# Changing a minibinder against a bacterial DUF4262 protein

The target is a bacterial DUF4262 domain-containing protein.

Target sequence: MGHRANFVIIEDGEASAYVDGWAALGCTFAFAEGPRDAATGARGCEPTDELLPWAFAEAGYLIDHDQRVAIVFGVPDYDPQASDDGGWHAETWAAIEAGPEAFLRQIAPAWSGWTLWWDDRGTDAFADHLAERGITSIAAAPPTDRRSFERVRLDA

Starting binder, a 68-residue minibinder: GLTLDEFREIVGYFSRYKRALGHDDAARRFEAAAARRVVDGRVLPTADELLFIHMKFHHEARERERAQ

Here is the predicted structure of the unmutated complex.
């Protein structure tokens, strides 16, 4: 199943996690809306007290309102103009091919004042952030994938 | 292609997303538009096409919101 998504929202030192079997389908489009709307969208998903293992989350984002830091992964697509008839534009396919850095640059205006990370370690990156914050209310399995992933940072 | 159950689950997710943002009218319109793409129990759109239909109504709701 290539559409599961996992979300973590941190505010006032507390974290909430969410999951949905289809949210990965539009995850980066939801993230592009900025910290408040992206968080609201995530909160509409199913609450959970554990992160999906890395291999089982195709996309997701963590939003830390306290530190103004966010972490996203998935397919680095962004289409501000979808076809009215439900078809794909050539521009949409070009945006999908642009990659994580281009994605972060395009959405940066909605995230003014935030540090954004694209991190293909997925939910393992979320677990690291929670651990750095000393938050233990959301369970994560130890990482089992030892591959090194590059990650992209952008100060919006 | 998508099964009818998969179609319903995807439409359900996008509808809940819109309602979470306070865009109930856009959610109902999206649901109706998506339903017209099922003919004789056959789901015509792909998951990506459903994403694009969702985004059409999402952008319309955001435009209306900005105009307020």
């Amino acid at each position: 199943m290539g559409h599961r998504a996992n979300f973590v929202i941190i505010e006032d030192g507390e974290a909430s996690a969410y999951v949905d079997g289809w949210a990965a389908l539009g995850c980066t489009f939801a993230f592009a809306e900025g910290p408040r709307d992206a968080a609201t969208g995530a909160r509409g998903c199913e609450p959970t007290d554990e992160l999906l293992p890395w291999a089982f989350a195709e996309a997701g984002y963590l939003i830390d309102h306290d530190q103004r830091v966010a972490i996203v992964f998935g397919v680095p697509d962004y289409d501000p103009q979808a076809s009215d008839d439900g078809g794909w534009h050539a521009e949409t396919w070009a945006a999908i091919e642009a990659g994580p850095e281009a994605f972060l640059r395009q959405i940066a205006p909605a995230w003014s004042g935030w540090t954004l990370w694209w991190d293909d370690r997925g939910t393992d990156a979320f677990a690291d952030h929670l651990a750095e914050r000393g938050i233990t209310s959301i369970a994560a399995a130890p990482p089992t994938d030892r591959r090194s992933f590059e990650r992209v940072r952008l100060d919006a | 292609g998508l099964t009818l159950d998969e179609f319903r689950e995807i439409v359900g997710y996008f509808s809940r997303y819109k309602r979470a943002l306070g865009h109930d009218d856009a959610a109902r319109r999206f649901e109706a538009a998506a339903a017209r793409r099922v003919v004789d129990g056959r789901v015509l759109p792909t998951a990506d096409e459903l994403l694009f239909i969702h985004m059409k109504f999402h952008h319309e709701a955001r435009e209306r919101e900005r105009a307020q």

Nothing here was measured in a lab: every structure and every effect on binding is a model's prediction.

## Trial 1

With tyrosine in place of the binder's Phe52, predicted binding strength is far lower than for the template, the best design so far, which gives way only when a variant beats it.

Phe52, on helix 3, rests against the target's Ala82, Gly86 and Trp88. Tyrosine adds just a hydroxyl, yet the model can no longer place the binder reliably. The hydroxyl may lack room or a partner where the ring holds it.

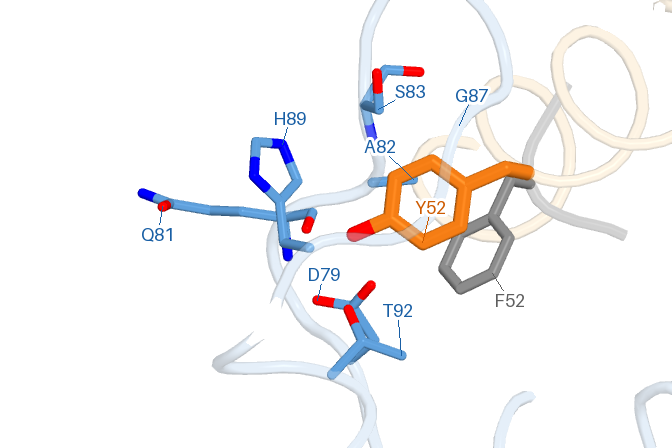
Tyrosine in place of Phe52, overlaid on the template's pose near target Asp79, Ala82 and His89, with the old side chain gray, the new one orange and target residues blue. Each close-up shows one of several predicted models, with close polar atoms joined by dashes; the text follows the consensus of the predictions, so the two can differ.

## Trial 2

Introducing aspartate in place of Arg37 and tryptophan in place of Arg62 lowers the binder's predicted affinity.

Arg37, on helix 2, has no steady contact, but Arg62, on helix 3, forms salt bridges with the target's Glu33 and Asp37. Tryptophan cannot pair with these acids, a plausible reason the pose becomes uncertain, though either change could contribute.

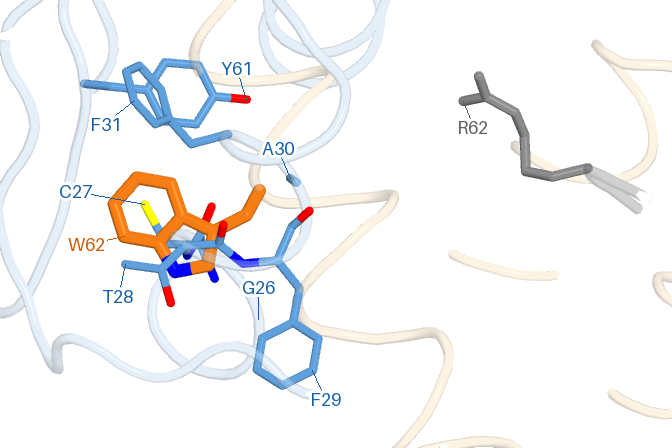
Tryptophan in place of Arg62, overlaid on the template's pose near target Phe29, Ala30 and Tyr61.

## Trial 3

The variant with glutamine in place of the binder's Glu9 is predicted to bind about as tightly as the template.

On helix 1, Glu9 lies against the target's Trp22 and hydrogen-bonds to it. Glutamine has the same reach and does both jobs, so the charge looks dispensable. The template keeps Glu9.

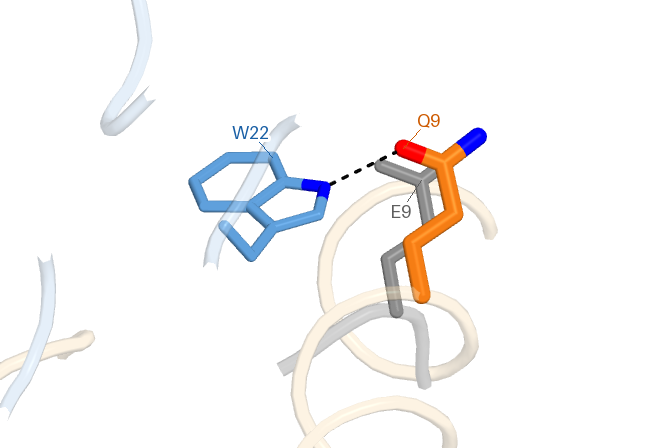
Glutamine in place of Glu9, beside target Trp22.

## Trial 4

Should the binder carry alanine in place of Phe14 and isoleucine in place of Leu21, recognition of the target is expected to deteriorate sharply.

Both sit on helix 1, Phe14 against the target's Leu25 and Leu21 against its Asp37 and Thr40. Alanine removes a hydrophobic ring, while isoleucine branches closer to the backbone than leucine. Either could spoil the fit, and no dependable pose emerges.

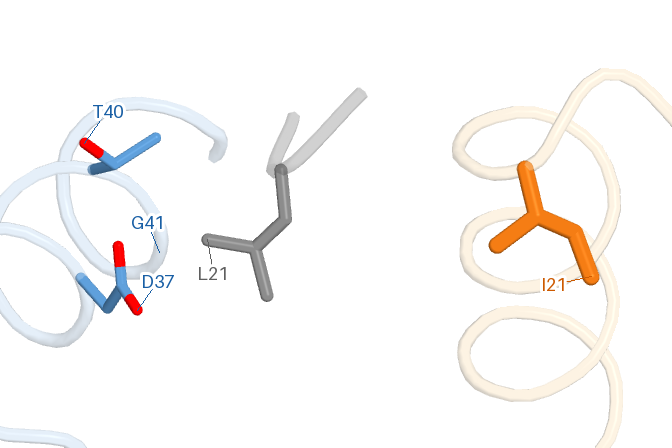
Isoleucine in place of Leu21, overlaid on the template's pose near target Asp37, Thr40 and Gly41.

## Trial 5

For the binder with phenylalanine in place of Leu51 and arginine in place of Lys56, the computed strength of binding holds about steady.

Leu51 touches the target's Phe29, and the larger ring also reaches Leu25, Gly26, Pro80 and Trp88. Arg56 grazes the target's Ala82, where lysine had no steady partner. The wider contact brings no clear gain, and neither change is kept.

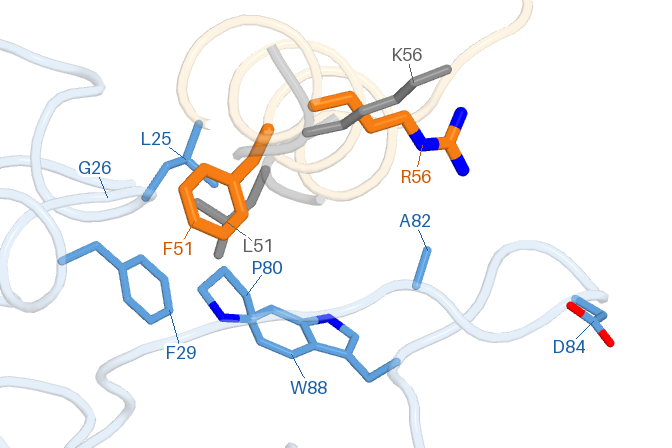
Phenylalanine in place of Leu51 and arginine in place of Lys56, near target Leu25, Phe29, Ala82 and Trp88.

## Trial 6

With arginine in place of Glu6 and aspartate in place of Glu9, the binder's predicted binding strength falls below the template's.

Both glutamates lean on the target's Trp22, and the variant has no well-defined pose. Unlike glutamine, aspartate may be too short to hold the hydrogen bond from position 9, but the charge reversal at position 6 could also be responsible.

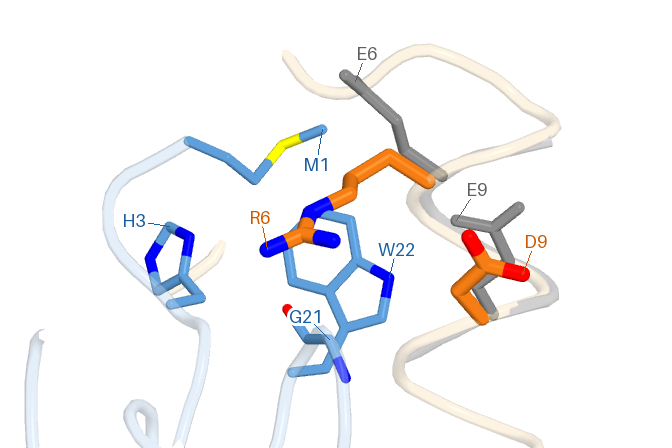
Arginine in place of Glu6 and aspartate in place of Glu9, overlaid on the template's pose near target His3 and Trp22.

## Trial 7

Introducing arginine in place of the binder's Ala47 greatly lowers its predicted affinity.

Ala47, on helix 3, sets its methyl group against the target's Leu25. A long, charged side chain probably cannot fit this close hydrophobic contact, and the model fails to settle on a pose.

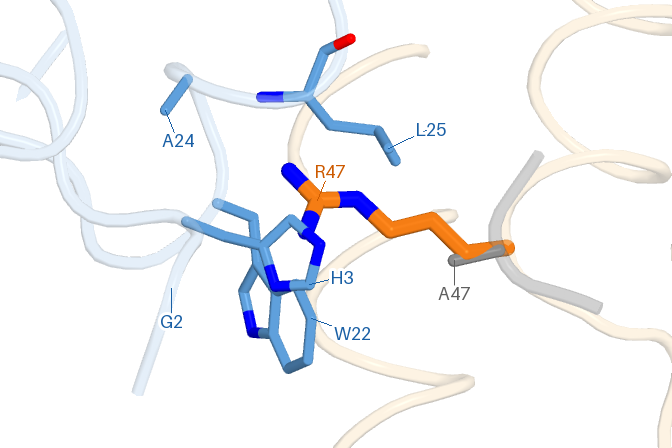
Arginine in place of Ala47, overlaid on the template's pose near target Trp22, Ala24 and Leu25.

## Trial 8

The binder with leucine in place of Tyr13 and valine in place of Phe52 is predicted to bind far less tightly than the template.

Tyr13 spreads over the target's Asp20, Trp22 and Ala23, while Phe52 meets Trp88 and its neighbours. Smaller aliphatic side chains probably cover these surfaces less well. The docking becomes unreliable, though the loss cannot be assigned to one change.

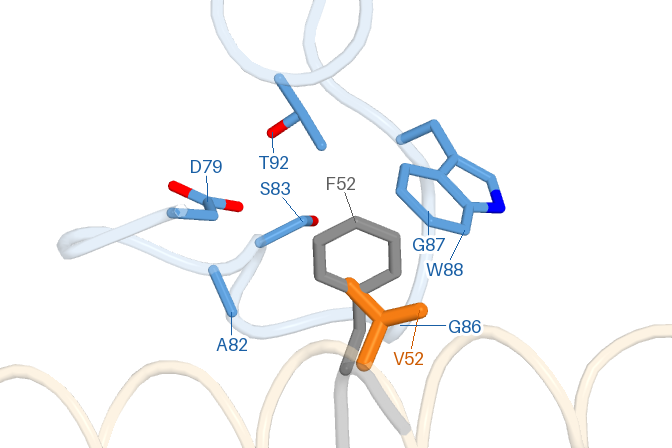
Valine in place of Phe52, overlaid on the template's pose near target Ala82, Gly86 and Trp88.

## Trial 9

Should the binder have alanine in place of Arg16, recognition of the target is expected to deteriorate greatly.

Arg16 makes a salt bridge from helix 1 to Asp20, on a target strand. Alanine has neither the charge nor the reach. This lone change leaves the pose in doubt, suggesting that the bridge is an anchor.

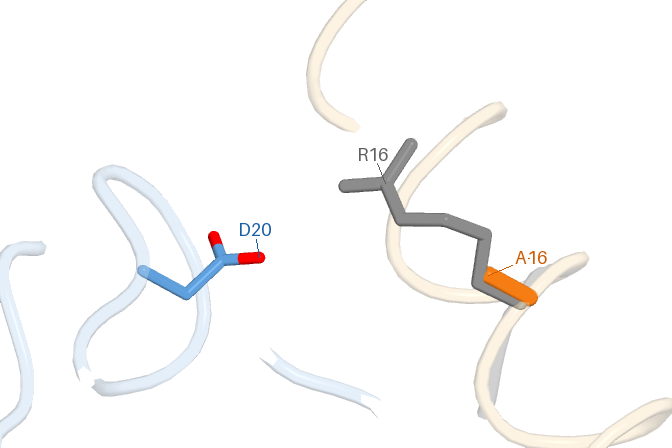
Alanine in place of Arg16, overlaid on the template's pose near target Asp20.

## Trial 10

For the binder with arginine in place of Tyr17 and lysine in place of Arg62, the predicted strength of binding grows substantially.

Tyr17 lies against the target's Ala30 and Gly41. Arginine keeps the Gly41 contact and reaches a hydrogen bond with the target's Tyr61, while Lys62 preserves the salt bridges to Glu33 and Asp37. The new hydrogen bond is an appealing explanation, but neither change is tested alone. Both enter the template.

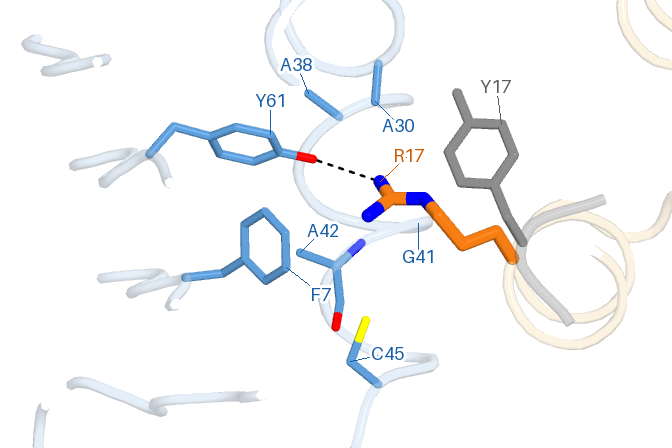
Arginine in place of Tyr17, near target Ala30, Gly41 and Tyr61.

## Trial 11

With arginine in place of Phe52 and tyrosine in place of His59, the binder's predicted binding strength is higher than the template's.

Position 52 trades packing on the target's Trp88 for salt bridges with its Asp79 and Asp85. Unlike the tyrosine tried here, arginine is flexible and positively charged, which may suit this acidic loop. Position 59 moves from the target's Gln81 to Trp88 and His89. The binder's Lys56 also meets Trp88, while Leu51 leaves the target's Phe29. Both changes are carried forward.

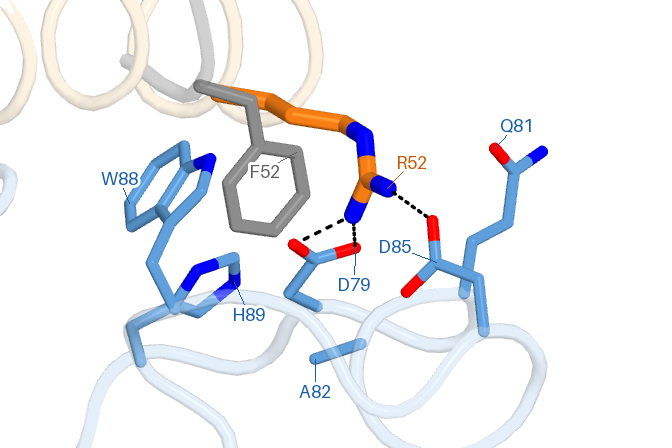
Arginine in place of Phe52, near target Asp79, Asp85 and Trp88.

## Trial 12

Introducing glutamate in place of Tyr13 and aspartate in place of Ala20 sharply lowers the binder's predicted affinity.

Glutamate swaps the ring covering the target's Trp22 and Ala23 for a negative charge near its Asp20. The binder's Ala20 only brushes the target's Thr40, Gly41 and Gly44, which offer aspartate no positive partner. Lost packing and repulsion could both explain why no convincing pose remains.

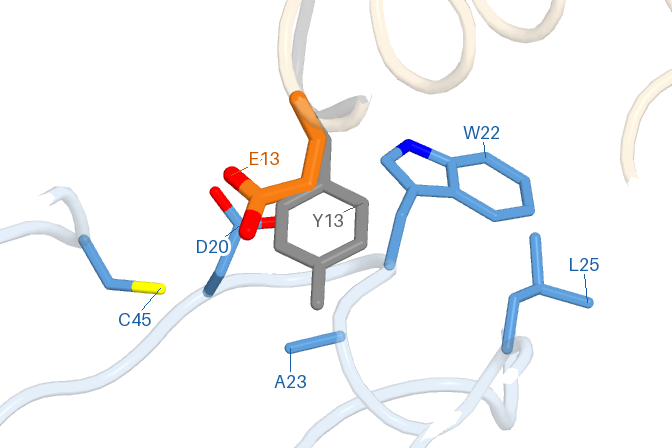
Glutamate in place of Tyr13, overlaid on the template's pose near target Asp20, Trp22 and Ala23.

## Trial 13

The variant with methionine in place of the binder's Leu51 is predicted to bind less tightly than the template.

Leu51 now touches the target's Gly26 and Asp77, whereas methionine touches Leu25, Gly26 and Tyr78. Elsewhere, the binder's His58 loses its hydrogen bond to the target's Glu33, which may account for some of the drop.

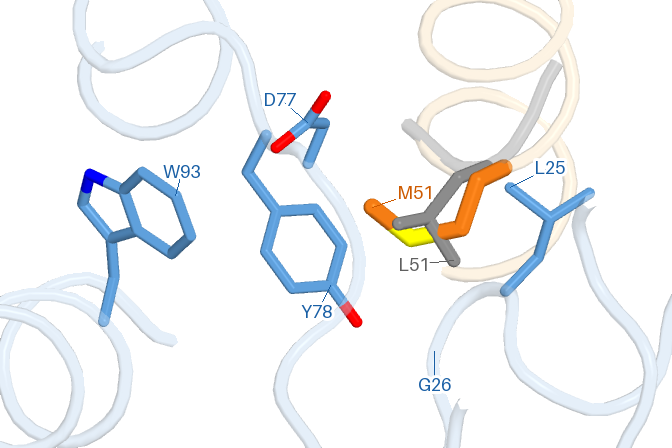
Methionine in place of Leu51, near target Leu25, Gly26, Asp77 and Tyr78.

## Trial 14

Should the binder carry glutamine in place of Phe14 and histidine in place of Arg52, recognition of the target is expected to deteriorate severely.

Glutamine puts a polar group where a ring met the target's Leu25. Histidine, shorter and mostly neutral, is unlikely to replace the salt bridges to the target's Asp79 and Asp85. Either could be why the model cannot dock this variant with confidence.

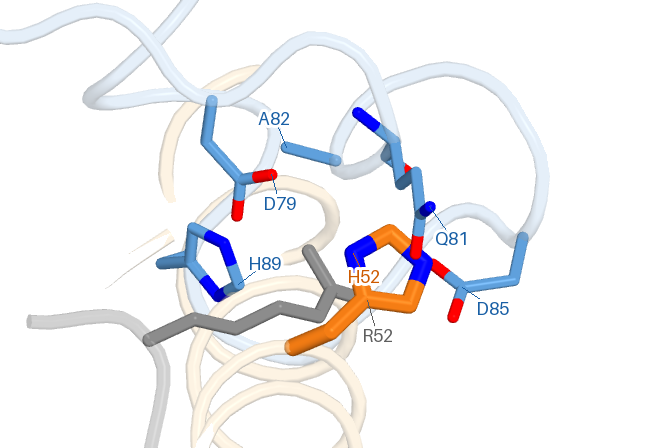
Histidine in place of Arg52, overlaid on the template's pose near target Asp79 and Asp85.

## Trial 15

For glutamine in place of Glu9, this time in the updated template, the predicted strength of binding stays about the same.

Glutamine again keeps the packing and hydrogen bond with the target's Trp22. The binder's Lys56 slips off the target's Trp88 at no evident cost. Glu9 stays.

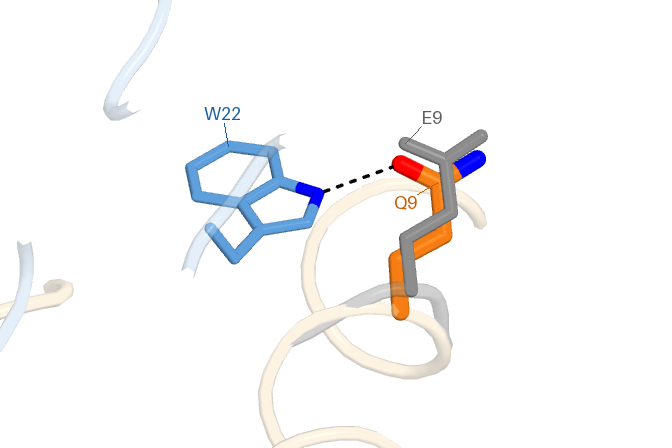
Glutamine in place of Glu9, next to target Trp22.

## Trial 16

With alanine in place of the binder's Tyr59, predicted binding strength is higher than the template's.

Tyr59 rests on the target's Trp88 and His89. Alanine makes no steady contact, and the binder's Lys56 also leaves Trp88, so the contacts do not explain the gain. Alanine may relieve crowding or favor the helix. The result hints that Arg52 drove the improvement in trial 11. Ala59 joins the template.

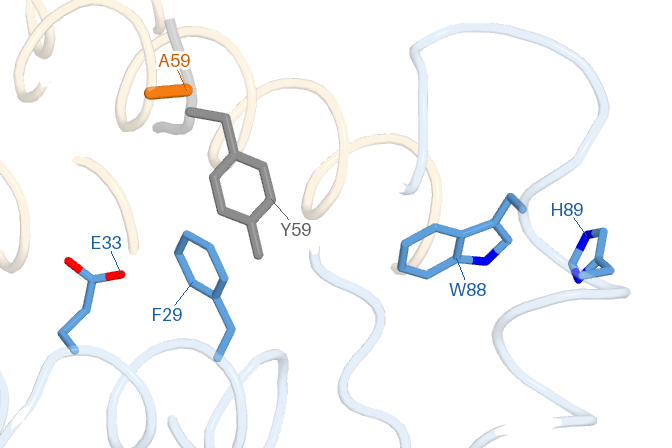
Alanine in place of Tyr59, near target Trp88 and His89.

## Trial 17

Introducing glutamate in place of Arg29 and methionine in place of Leu51 greatly lowers the binder's predicted affinity.

Position 29, on helix 2, has no steady contact with either side chain. Met51 keeps leucine's contact with the target's Gly26 and adds Phe29 and Tyr78. These contacts do not account for the loss, though extra negative charge may be unwelcome near an acidic target.

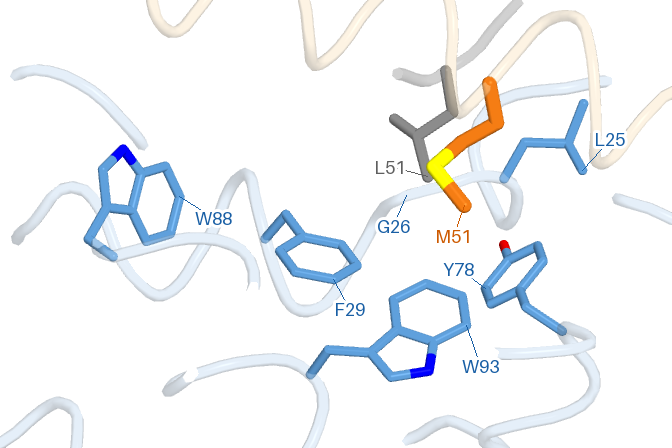
Methionine in place of Leu51, near target Gly26, Phe29 and Tyr78.

## Trial 18

The binder with glutamine in place of Arg37 and histidine in place of Lys56 is predicted to bind less tightly than the template.

Position 37 has no lasting contact before or after, and histidine loses only Lys56's glancing touch on the target's Asp84. That explains little, but both changes remove positive charge and may weaken longer-range attraction.

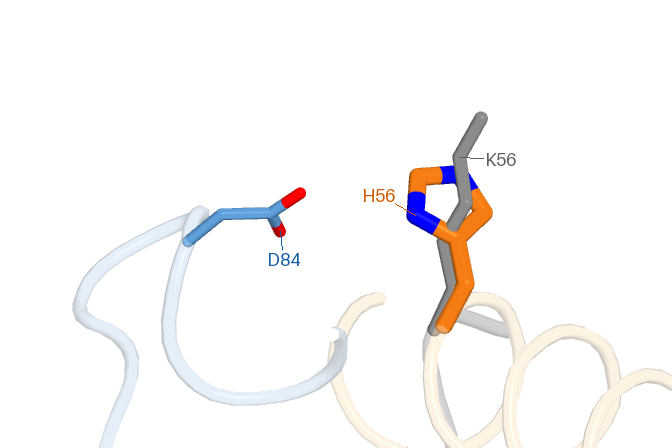
Histidine in place of Lys56, near target Asp84.

## Trial 19

Should methionine alone be put in place of the binder's Leu51 in the current template, recognition of the target is expected to deteriorate.

Methionine adds the target's Phe29 to leucine's Gly26 contact, again without benefit. Its flexibility may cost more than the packing returns, since the stiffer phenylalanine was tolerated in an earlier pairing. The drop is smaller than in trial 17, suggesting that Glu29 carried its own penalty there.

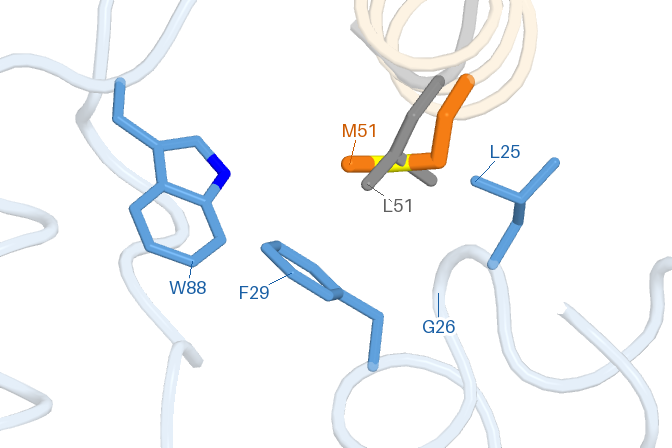
Methionine in place of Leu51, near target Leu25, Gly26 and Phe29.

## What the target wants from a binder

The best design comes from trial 16 and is predicted to bind far better than the start. It has arginine in place of Tyr17, arginine in place of Phe52, alanine in place of His59 and lysine in place of Arg62.

Final binder: GLTLDEFREIVGYFSRRKRALGHDDAARRFEAAAARRVVDGRVLPTADELLRIHMKFHAEAKERERAQ

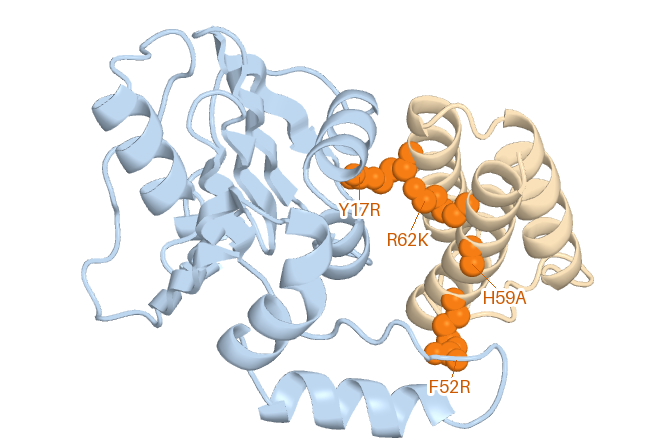
The final complex, with the target pale blue, the binder pale orange and side chains that differ from the start as orange spheres.

On the binder's helix 1, the predictions favor glutamate or glutamine at position 9 and, judging from paired changes, aromatic rings at 13 and 14. Together with Glu6 and Ile10, these cover the target's loop around Trp22 and Leu25. They also favor Arg16 opposite the target's Asp20 and Arg17 reaching its Tyr61, with Leu21 retained against its Asp37 and Thr40.

On helix 3, they favor a small residue at 47, leucine or perhaps phenylalanine at 51, and alanine at 59. Asp48 and Met55, never varied, rest on the target's Trp88, and His58 hydrogen-bonds to its Glu33. A positive side chain at 62 pairs with the target's Glu33 and Asp37. Arginine is favored at 52, although in the final model it lies against the target's Ala82 and Ser83, so its earlier salt bridges are uncertain.

The predictions argue against arginine at 47, methionine at 51, tyrosine at 52 and alanine at 16. More tentatively, they discourage shrinking the rings at 13 and 14, adding acids or giving up positive charge, even at positions that make little contact with the target.